The target was a DUF4326 domain-containing protein.

Target sequence: MPERIQRKRSKGWRMPEGAIYVGRPSKWGSPFVVGAVADRRYMGLVEQLVIYDRAHSVELYRDWLMNPVTCFMTGFYAMHPKLLDLTELRGHDLVCWCPLDQPCHADVLLELANGDH

Starting nanobody (VHH) sequence: EVQLAESGGGLVEPGGSLRLSCAASGRTDDIYIMGWGRQAPGKQRELVATISDDGYTEYVDSVKGRFTISRDNAKNTVYLQMNSLKPEDTAVYYCNAQNLVDGAFEPASWGQGTQVTVSS

The two are predicted to dock like this:
């Protein structure tokens, strides 16, 4: 079972063989930073969202990946999930900075990349 | 907070080169990501290039092969070498920095910008 691994800055920590880093600034990194504002654009409507905690950030990341007609602007970055090929992640442990006891966008990636097959 | 000071902008002919610099000061110990965005008149700001403190880089497709981002962690300074400049590269270029604290990214800090104009 692929799992989430917390990246550390401690001396001696090394990226596990075969694991994929999914944090910023890689293409897998979440644009939804706690404390930042995201502009949601859908069918000509614009809504400004403040991202208030980790769970909210992860929820936005999931919604963004699952609803490709919605575009988010975070700061000055425009990102579109259609450019991500989740099959690249299938079967790989995923590495990010988030503590393992906290919500993380990598949990969404694990679920979607490895689900049903 | 983090303060960012850009320099190196100017007027250049098509095909020319410029090198932008951005120095960070203030709360610099936790800066993980530094980078460059740009905003042309009448357009939304777009990402140009980013670099992490351990060397991961990303570029927007329109500048790949022409622009190179680099970073001097000891000086908390990021550079953008811009070669083969085109008129569509004309924009205000903004430096950004993003802290990583306790496994979480903080919202990016942005500089005031430096103008790059590519015109004959």
């Amino acid at each position: 079972m692929p799992e989430r691994i917390q990246r550390k800055r401690s001396k001696g920590w090394r990226m596990p063989e075969g694991a994929i880093y999914v944090g910023r600034p890689s293409k897998w990194g979440s644009p939804f930073v706690v404390g930042a504002v995201a502009d949601r654009r859908y069918m000509g409507l614009v809504e400004q969202l403040v991202i208030y905690d980790r769970a909210h950030s992860v929820e936005l990341y999931r919604d963004w990946l699952m609803n490709p007609v919605t575009c988010f602007m975070t700061g000055f970055y425009a990102m579109h999930p259609k450019l991500l090929d989740l099959t690249e992640l299938r079967g790989h442990d995923l590495v990010c900075w988030c503590p393992l006891d906290q919500p993380c966008h990598a949990d969404v990636l694990l679920e979607l990349a490895n689900g049903d097959h | 907070e983090v303060q960012l000071a850009e320099s190196g902008g100017g007027l250049v002919e098509p095909g020319g080169s410029l090198r932008l610099s951005c120095a960070a000061s203030g709360r610099t110990d936790d800066i993980y990501i530094m980078g460059w965005g740009r905003q042309a008149p009448g357009k939304q700001r777009e990402l140009v290039a980013t670099i992490s403190d351990d060397g991961y880089t990303e570029y927007v497709d329109s500048v790949k092969g022409r622009f190179t981002i680099s970073r001097d962690n000891a000086k908390n300074t990021v550079y953008l070498q811009m070669n083969s400049l085109k008129p569509e590269d004309t924009a205000v270029y903004y430096c950004n920095a993003q802290n990583l604290v306790d496994g979480a990214f903080e919202p990016a800090s942005w500089g005031q910008g430096t103008q790059v104009t590519v015109s004959s």

Every structure and every effect on binding described here came from computation, not from experiment.

The first variant put tyrosine in place of the binder's Gly103 (numbered sequentially along the chain), a CDR3 residue that only grazed the target's Arg54, Trp97, Cys98 and Pro99. It was predicted to gain affinity and became the incumbent. Tyr103 packed against the target's Lys8, Trp97 and Pro99 and made a backbone hydrogen bond to Arg54. Elsewhere, binder Tyr56 gained contact with target Ser26, while binder Phe105 lost target Val33. The ring probably filled space that glycine had left empty.

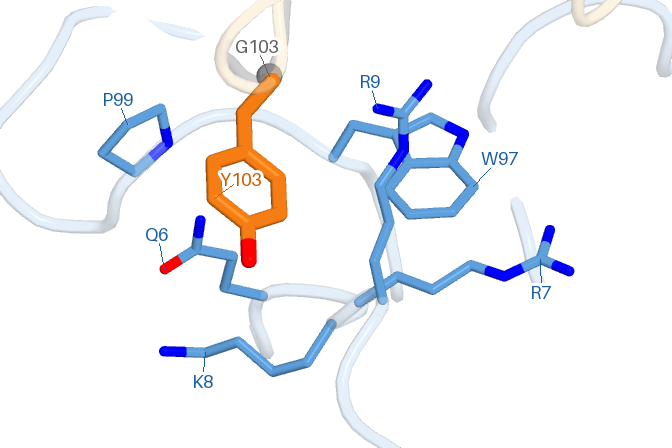
Tyrosine (orange) in place of Gly103 (gray), with target residues in blue, including Lys8, Trp97 and Pro99. The close-ups each come from a single predicted structure, whose polar contacts are dashed; the discussion ignores those that don't recur across predictions.

Leucine was tried in place of Gln98, a CDR3 residue that hydrogen-bonded to the target's Arg24. Here the mutation sharply lowered predicted binding. No reliable pose emerged, but leucine's side chain cannot accept a hydrogen bond, so it may have left the arginine without a partner.

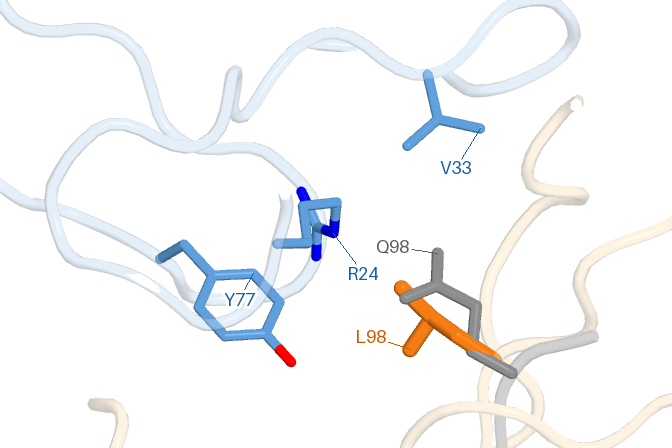
Leucine in place of Gln98, with target Arg24, Val33 and Tyr77.

Tryptophan went in place of Asn96, which sat at the start of CDR3 and just brushed the target's Phe76. Scoring placed this variant about level with the incumbent, and it was not kept. The tryptophan only skimmed target Arg24, suggesting that this position had room for bulk but little to grip.

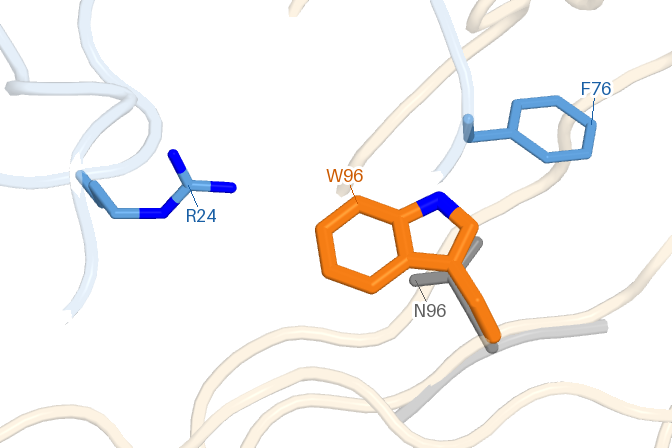
Tryptophan in place of Asn96, with target Arg24 and Phe76.

In CDR2, asparagine was put in place of Asp54, which formed a salt bridge with the target's Arg7. The modelled interface bound far worse, and the variant could not be placed with confidence. Asparagine has nearly the shape of aspartate, so the missing negative charge was the likely cause.

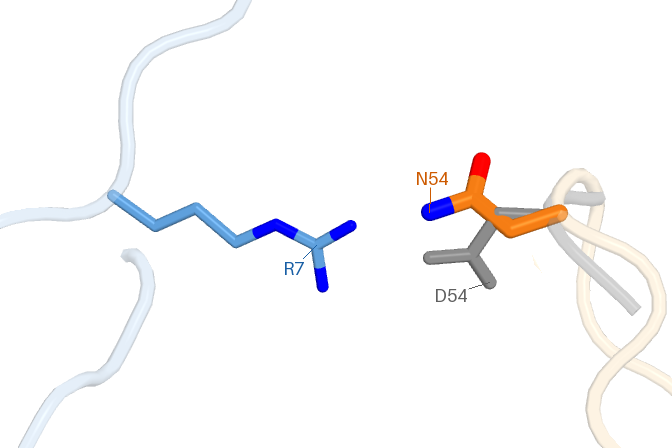
Asparagine in place of Asp54, laid onto the incumbent's pose, with target Arg7.

Leucine was tested in place of the binder's Tyr103, which lay against target Lys8, Trp97 and Pro99 and bonded through its backbone to Arg54. This variant was predicted to lose much affinity. Leu103 kept only the Trp97 contact, although binder Phe105 regained target Val33. A shorter, branched side chain apparently could not span the surface that tyrosine covered.

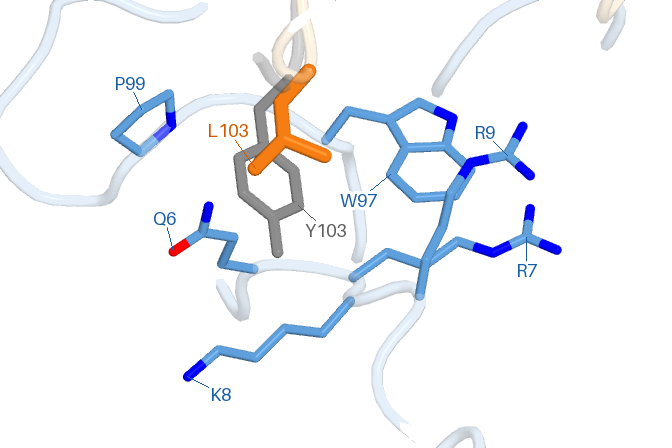
Leucine in place of Tyr103, with target Lys8, Trp97 and Pro99.

Tyrosine went in place of the neighbouring CDR3 residue Asp102, which by then had only marginal contact with the target's Arg54. Here computed binding fell steeply, and no dependable pose was found. So faint a contact did not explain the loss; the aspartate may have supported the loop's shape or complemented the target's nearby positive charge.

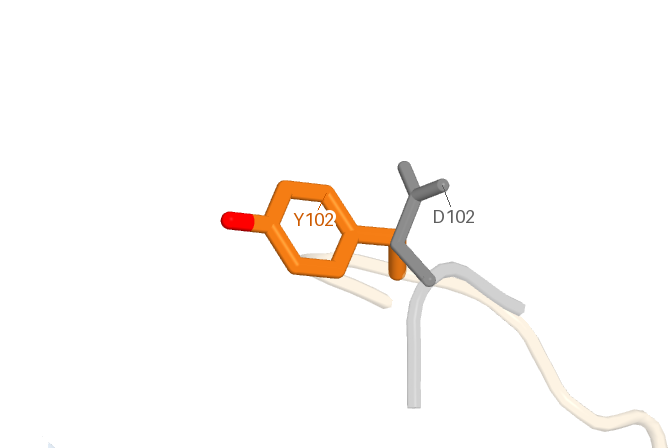
Tyrosine in place of Asp102, laid onto the incumbent's pose, with no target residue close enough to be drawn.

Aspartate was introduced in place of Leu100, a CDR3 residue resting on the target's Trp97. The variant scored far below the incumbent, and its position on the target was uncertain. Exchanging a hydrophobic contact for a carboxylate, which is costly to strip of water, probably suited the indole ring poorly.

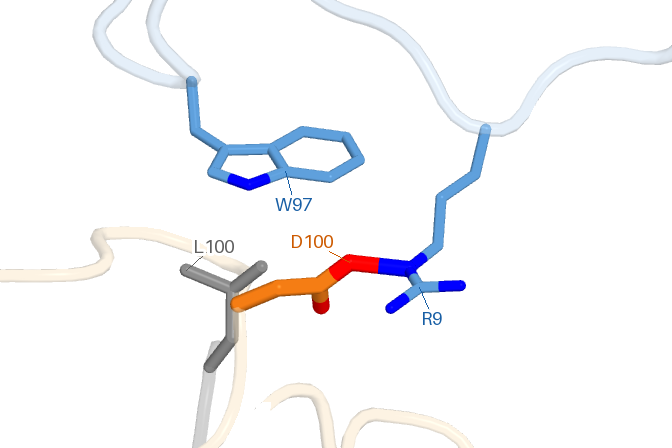
Aspartate in place of Leu100, with target Arg9 and Trp97.

Phenylalanine was put in place of Pro107, which packed from CDR3 against the target's Val33, Gly35 and Ala36. The interface was predicted to bind far worse, with no trustworthy pose. The ring may have been too large for a close approach to these small residues, or the loop may have needed proline's rigidity.

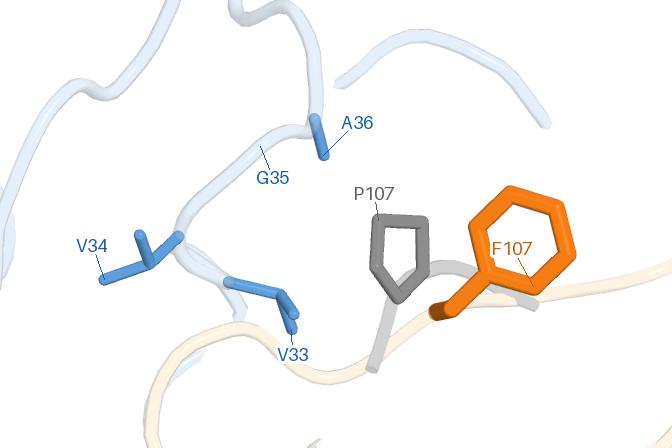
Phenylalanine in place of Pro107, laid onto the incumbent's pose, with target Val33 through Ala36.

In CDR1, phenylalanine went in place of Tyr32, which hydrogen-bonded to the target's Arg7 and leaned on its Trp97. This variant was expected to lose affinity. Phe32 still met Trp97, but the hydrogen bond was gone, as were the contacts of binder Tyr94 with target Phe76 and binder Tyr103 with target Pro99. The hydroxyl, the only group removed, seemed to help seat the binder.

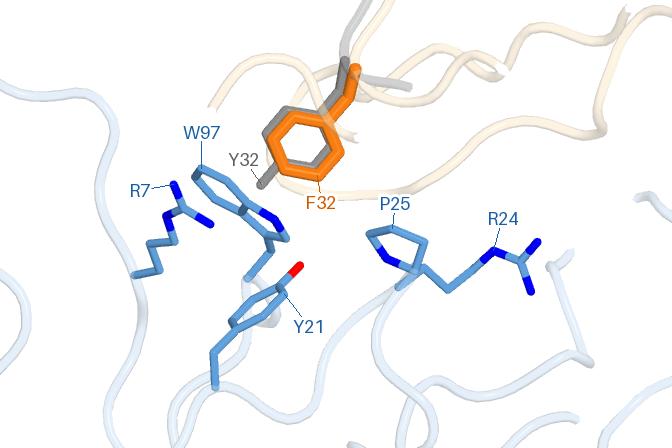
Phenylalanine in place of Tyr32, with target Arg7 and Trp97.

Arginine was tried in place of Tyr56, a CDR2 residue lying on the target's Pro25 and Ser26. Here the mutation lowered modelled binding. Arg56 packed on target Tyr21 and Pro25 but brought its positive charge close to target Arg7, a likely source of repulsion. Binder Tyr103 also lost its backbone bond to target Arg54 and its contact with Pro99.

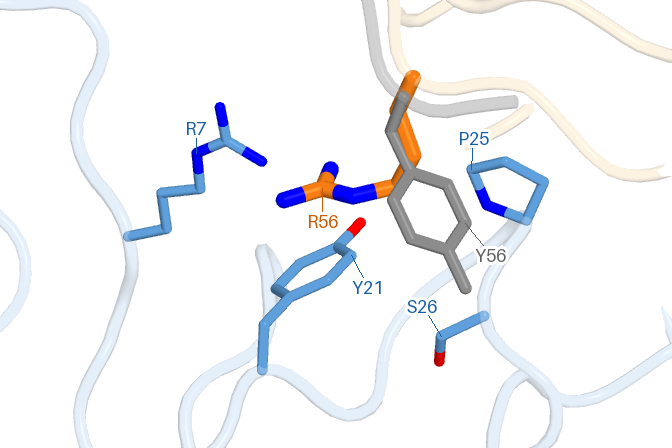
Arginine in place of Tyr56, with target Arg7, Tyr21, Pro25 and Ser26.

Aspartate was put in place of the binder's Gln98, the hydrogen-bond partner of target Arg24. Scoring put the variant far beneath the incumbent, and no convincing pose emerged. An acid might seem a natural match for arginine, but aspartate is shorter than glutamine. Taken with the leucine result, this suggested that both reach and a neutral polar tip mattered.

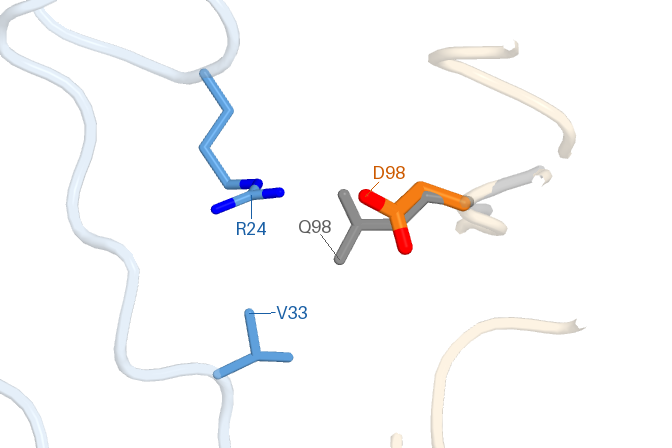
Aspartate in place of Gln98, laid onto the incumbent's pose, with target Arg24 and Val33.

Histidine went in place of the binder's Tyr103, with its packing on target Lys8, Trp97 and Pro99 and its backbone bond to Arg54. The computed interface bound much worse, and the pose was unreliable. Aromatic character alone was apparently not enough, perhaps because histidine's ring is smaller and more polar.

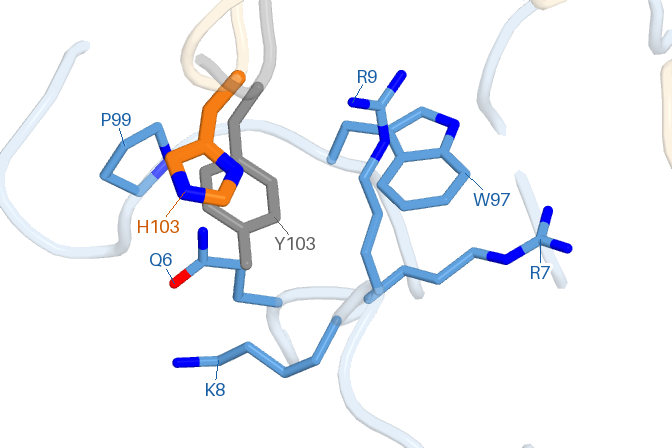
Histidine in place of Tyr103, laid onto the incumbent's pose, with target Lys8, Trp97 and Pro99.

Tryptophan was tested in place of the binder's Pro107, which sat against target Val33, Gly35 and Ala36. The variant was predicted to lose a great deal of affinity and could not be positioned with any certainty. As with phenylalanine, crowding or a loosened loop was plausible, and two bulky replacements could not distinguish between them.

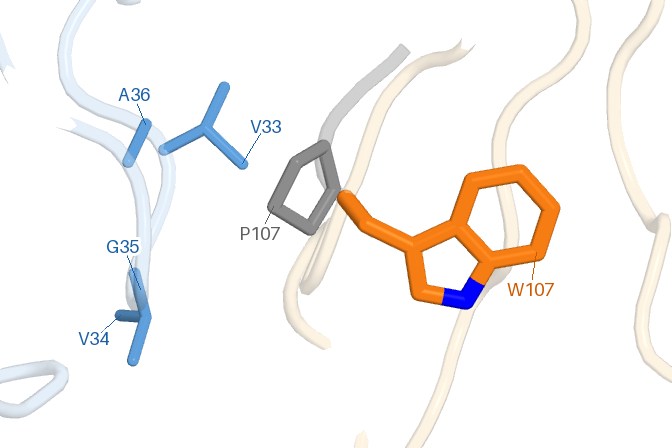
Tryptophan in place of Pro107, with target Val33 through Ala36.

Leucine was put in place of the binder's Tyr56, which covered target Pro25 and Ser26. Here predicted binding rose, and the variant became the incumbent. Leu56 kept those contacts and added target Tyr21. Binder Glu58 now packed on target Lys27, while binder Tyr103 lost target Pro99. Arginine had also reached Tyr21, so leucine's advantage probably lay in fitting compactly without bringing a positive charge.

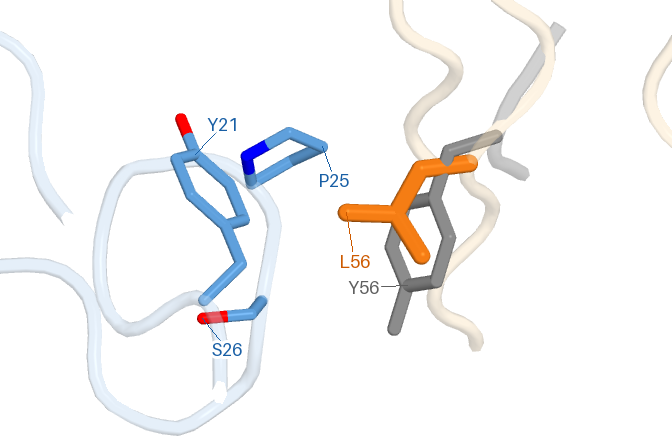
Leucine in place of Tyr56, with target Tyr21, Pro25 and Ser26.

Leucine also went in place of Glu58, a CDR2 residue that packed on the target's Ser26 and Lys27 and hydrogen-bonded to the Lys27 backbone. Scoring placed this variant above the incumbent, which it replaced. Leu58 gave up the hydrogen bond and packed on target Pro25 and Lys27. Nonpolar contact with the proline ring, and perhaps the lysine's hydrocarbon stem, seemed to outweigh the lost polar interaction.

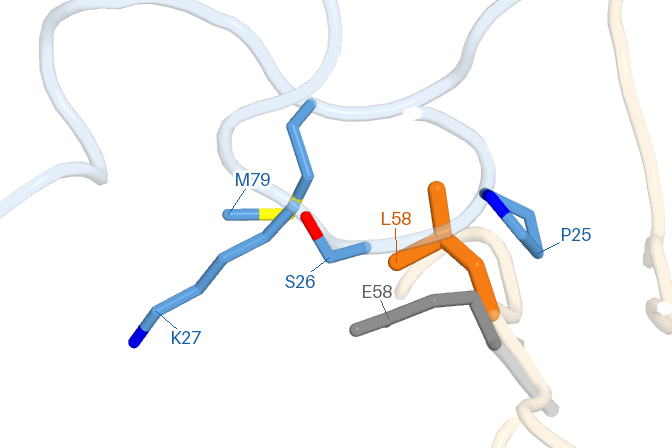
Leucine in place of Glu58, with target Pro25, Ser26 and Lys27.

Tyrosine was introduced in place of Ser52, another CDR2 residue touching the target's Pro25. The interface was expected to bind far worse, and no credible pose was found. With serine already against the proline, there was probably no room for a ring.

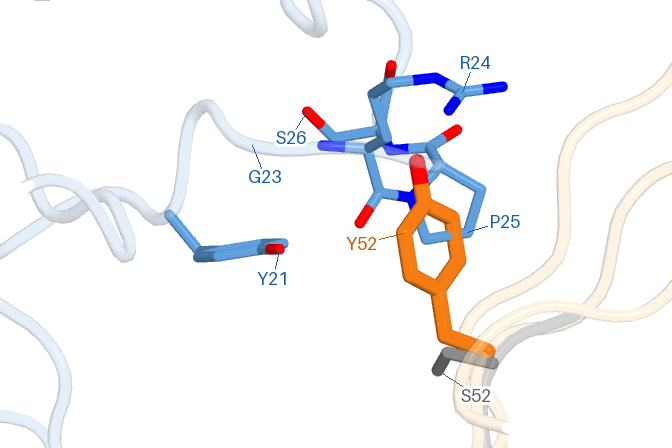
Tyrosine in place of Ser52, laid onto the incumbent's pose, with target Tyr21, Arg24, Pro25 and Ser26.

Isoleucine was tried in place of the binder's Tyr103, which now packed on target Lys8 and Trp97. This variant was predicted to suffer a large loss of affinity. Ile103 touched target Trp97 and Pro99 but, like leucine, missed Lys8. Spanning Lys8 and Trp97 therefore appeared to matter more than reaching Pro99.

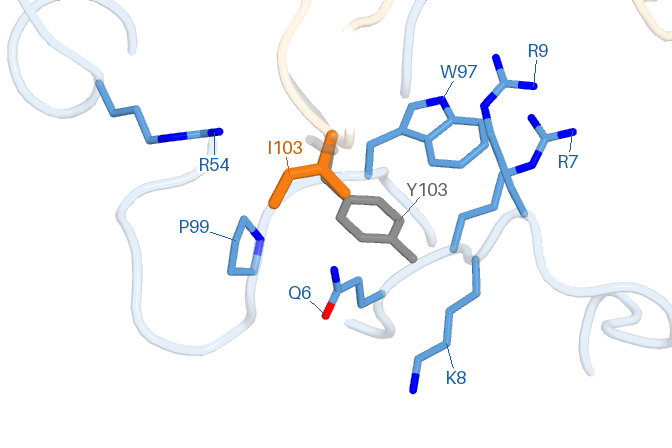
Isoleucine in place of Tyr103, with target Lys8, Trp97 and Pro99.

Phenylalanine went in place of Ile33, a CDR1 residue nestled against the target's Arg24 and Pro25. Here modelled binding dropped sharply, leaving the pose in doubt. Both side chains are hydrophobic, so the longer, flatter ring was most likely a poor steric fit.

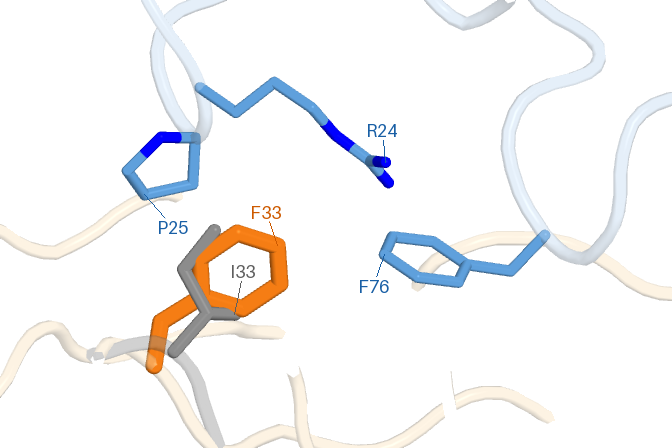
Phenylalanine in place of Ile33, with target Arg24, Pro25 and Phe76.

The best design carried tyrosine in place of Gly103 and leucine in place of both Tyr56 and Glu58. It was predicted to bind far better than the starting nanobody, with a confidently modelled interface.

Final sequence: EVQLAESGGGLVEPGGSLRLSCAASGRTDDIYIMGWGRQAPGKQRELVATISDDGLTLYVDSVKGRFTISRDNAKNTVYLQMNSLKPEDTAVYYCNAQNLVDYAFEPASWGQGTQVTVSS

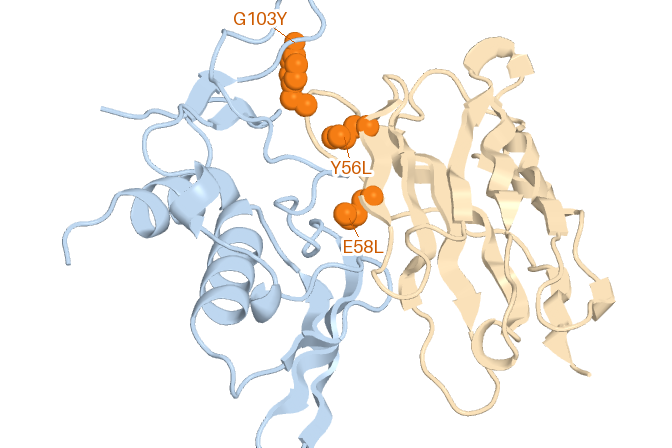
The whole final complex, with the target pale blue, the binder pale orange and the side chains that differ from the start as orange spheres.

The predictions favored nonpolar cover for two target patches. Around target Trp97, these were binder Leu100 and Tyr103, the latter also reaching target Lys8. Around target Pro25, they were aliphatic side chains at binder positions 33, 56 and 58, with a small serine at 52. The target's arginines called for matched partners: binder Asp54 and the Tyr32 hydroxyl for Arg7, and binder Gln98 for Arg24. Binder Pro107, against target Gly35 and Ala36, and binder Asp102 were also best retained.

Other contacts in the final model went untested. Binder Asp53 formed a salt bridge with target Arg9, binder Phe105 packed on target Arg24, Val33 and Trp97, and the framework's Arg45, Leu47 and Trp110 met target Phe76.

The predictions disfavored aromatic replacements at binder positions 33, 52, 102 and 107, smaller residues at 103, leucine or aspartate at 98, an acid against target Trp97, and any move to neutralize the acid or add positive charge beside target Arg7.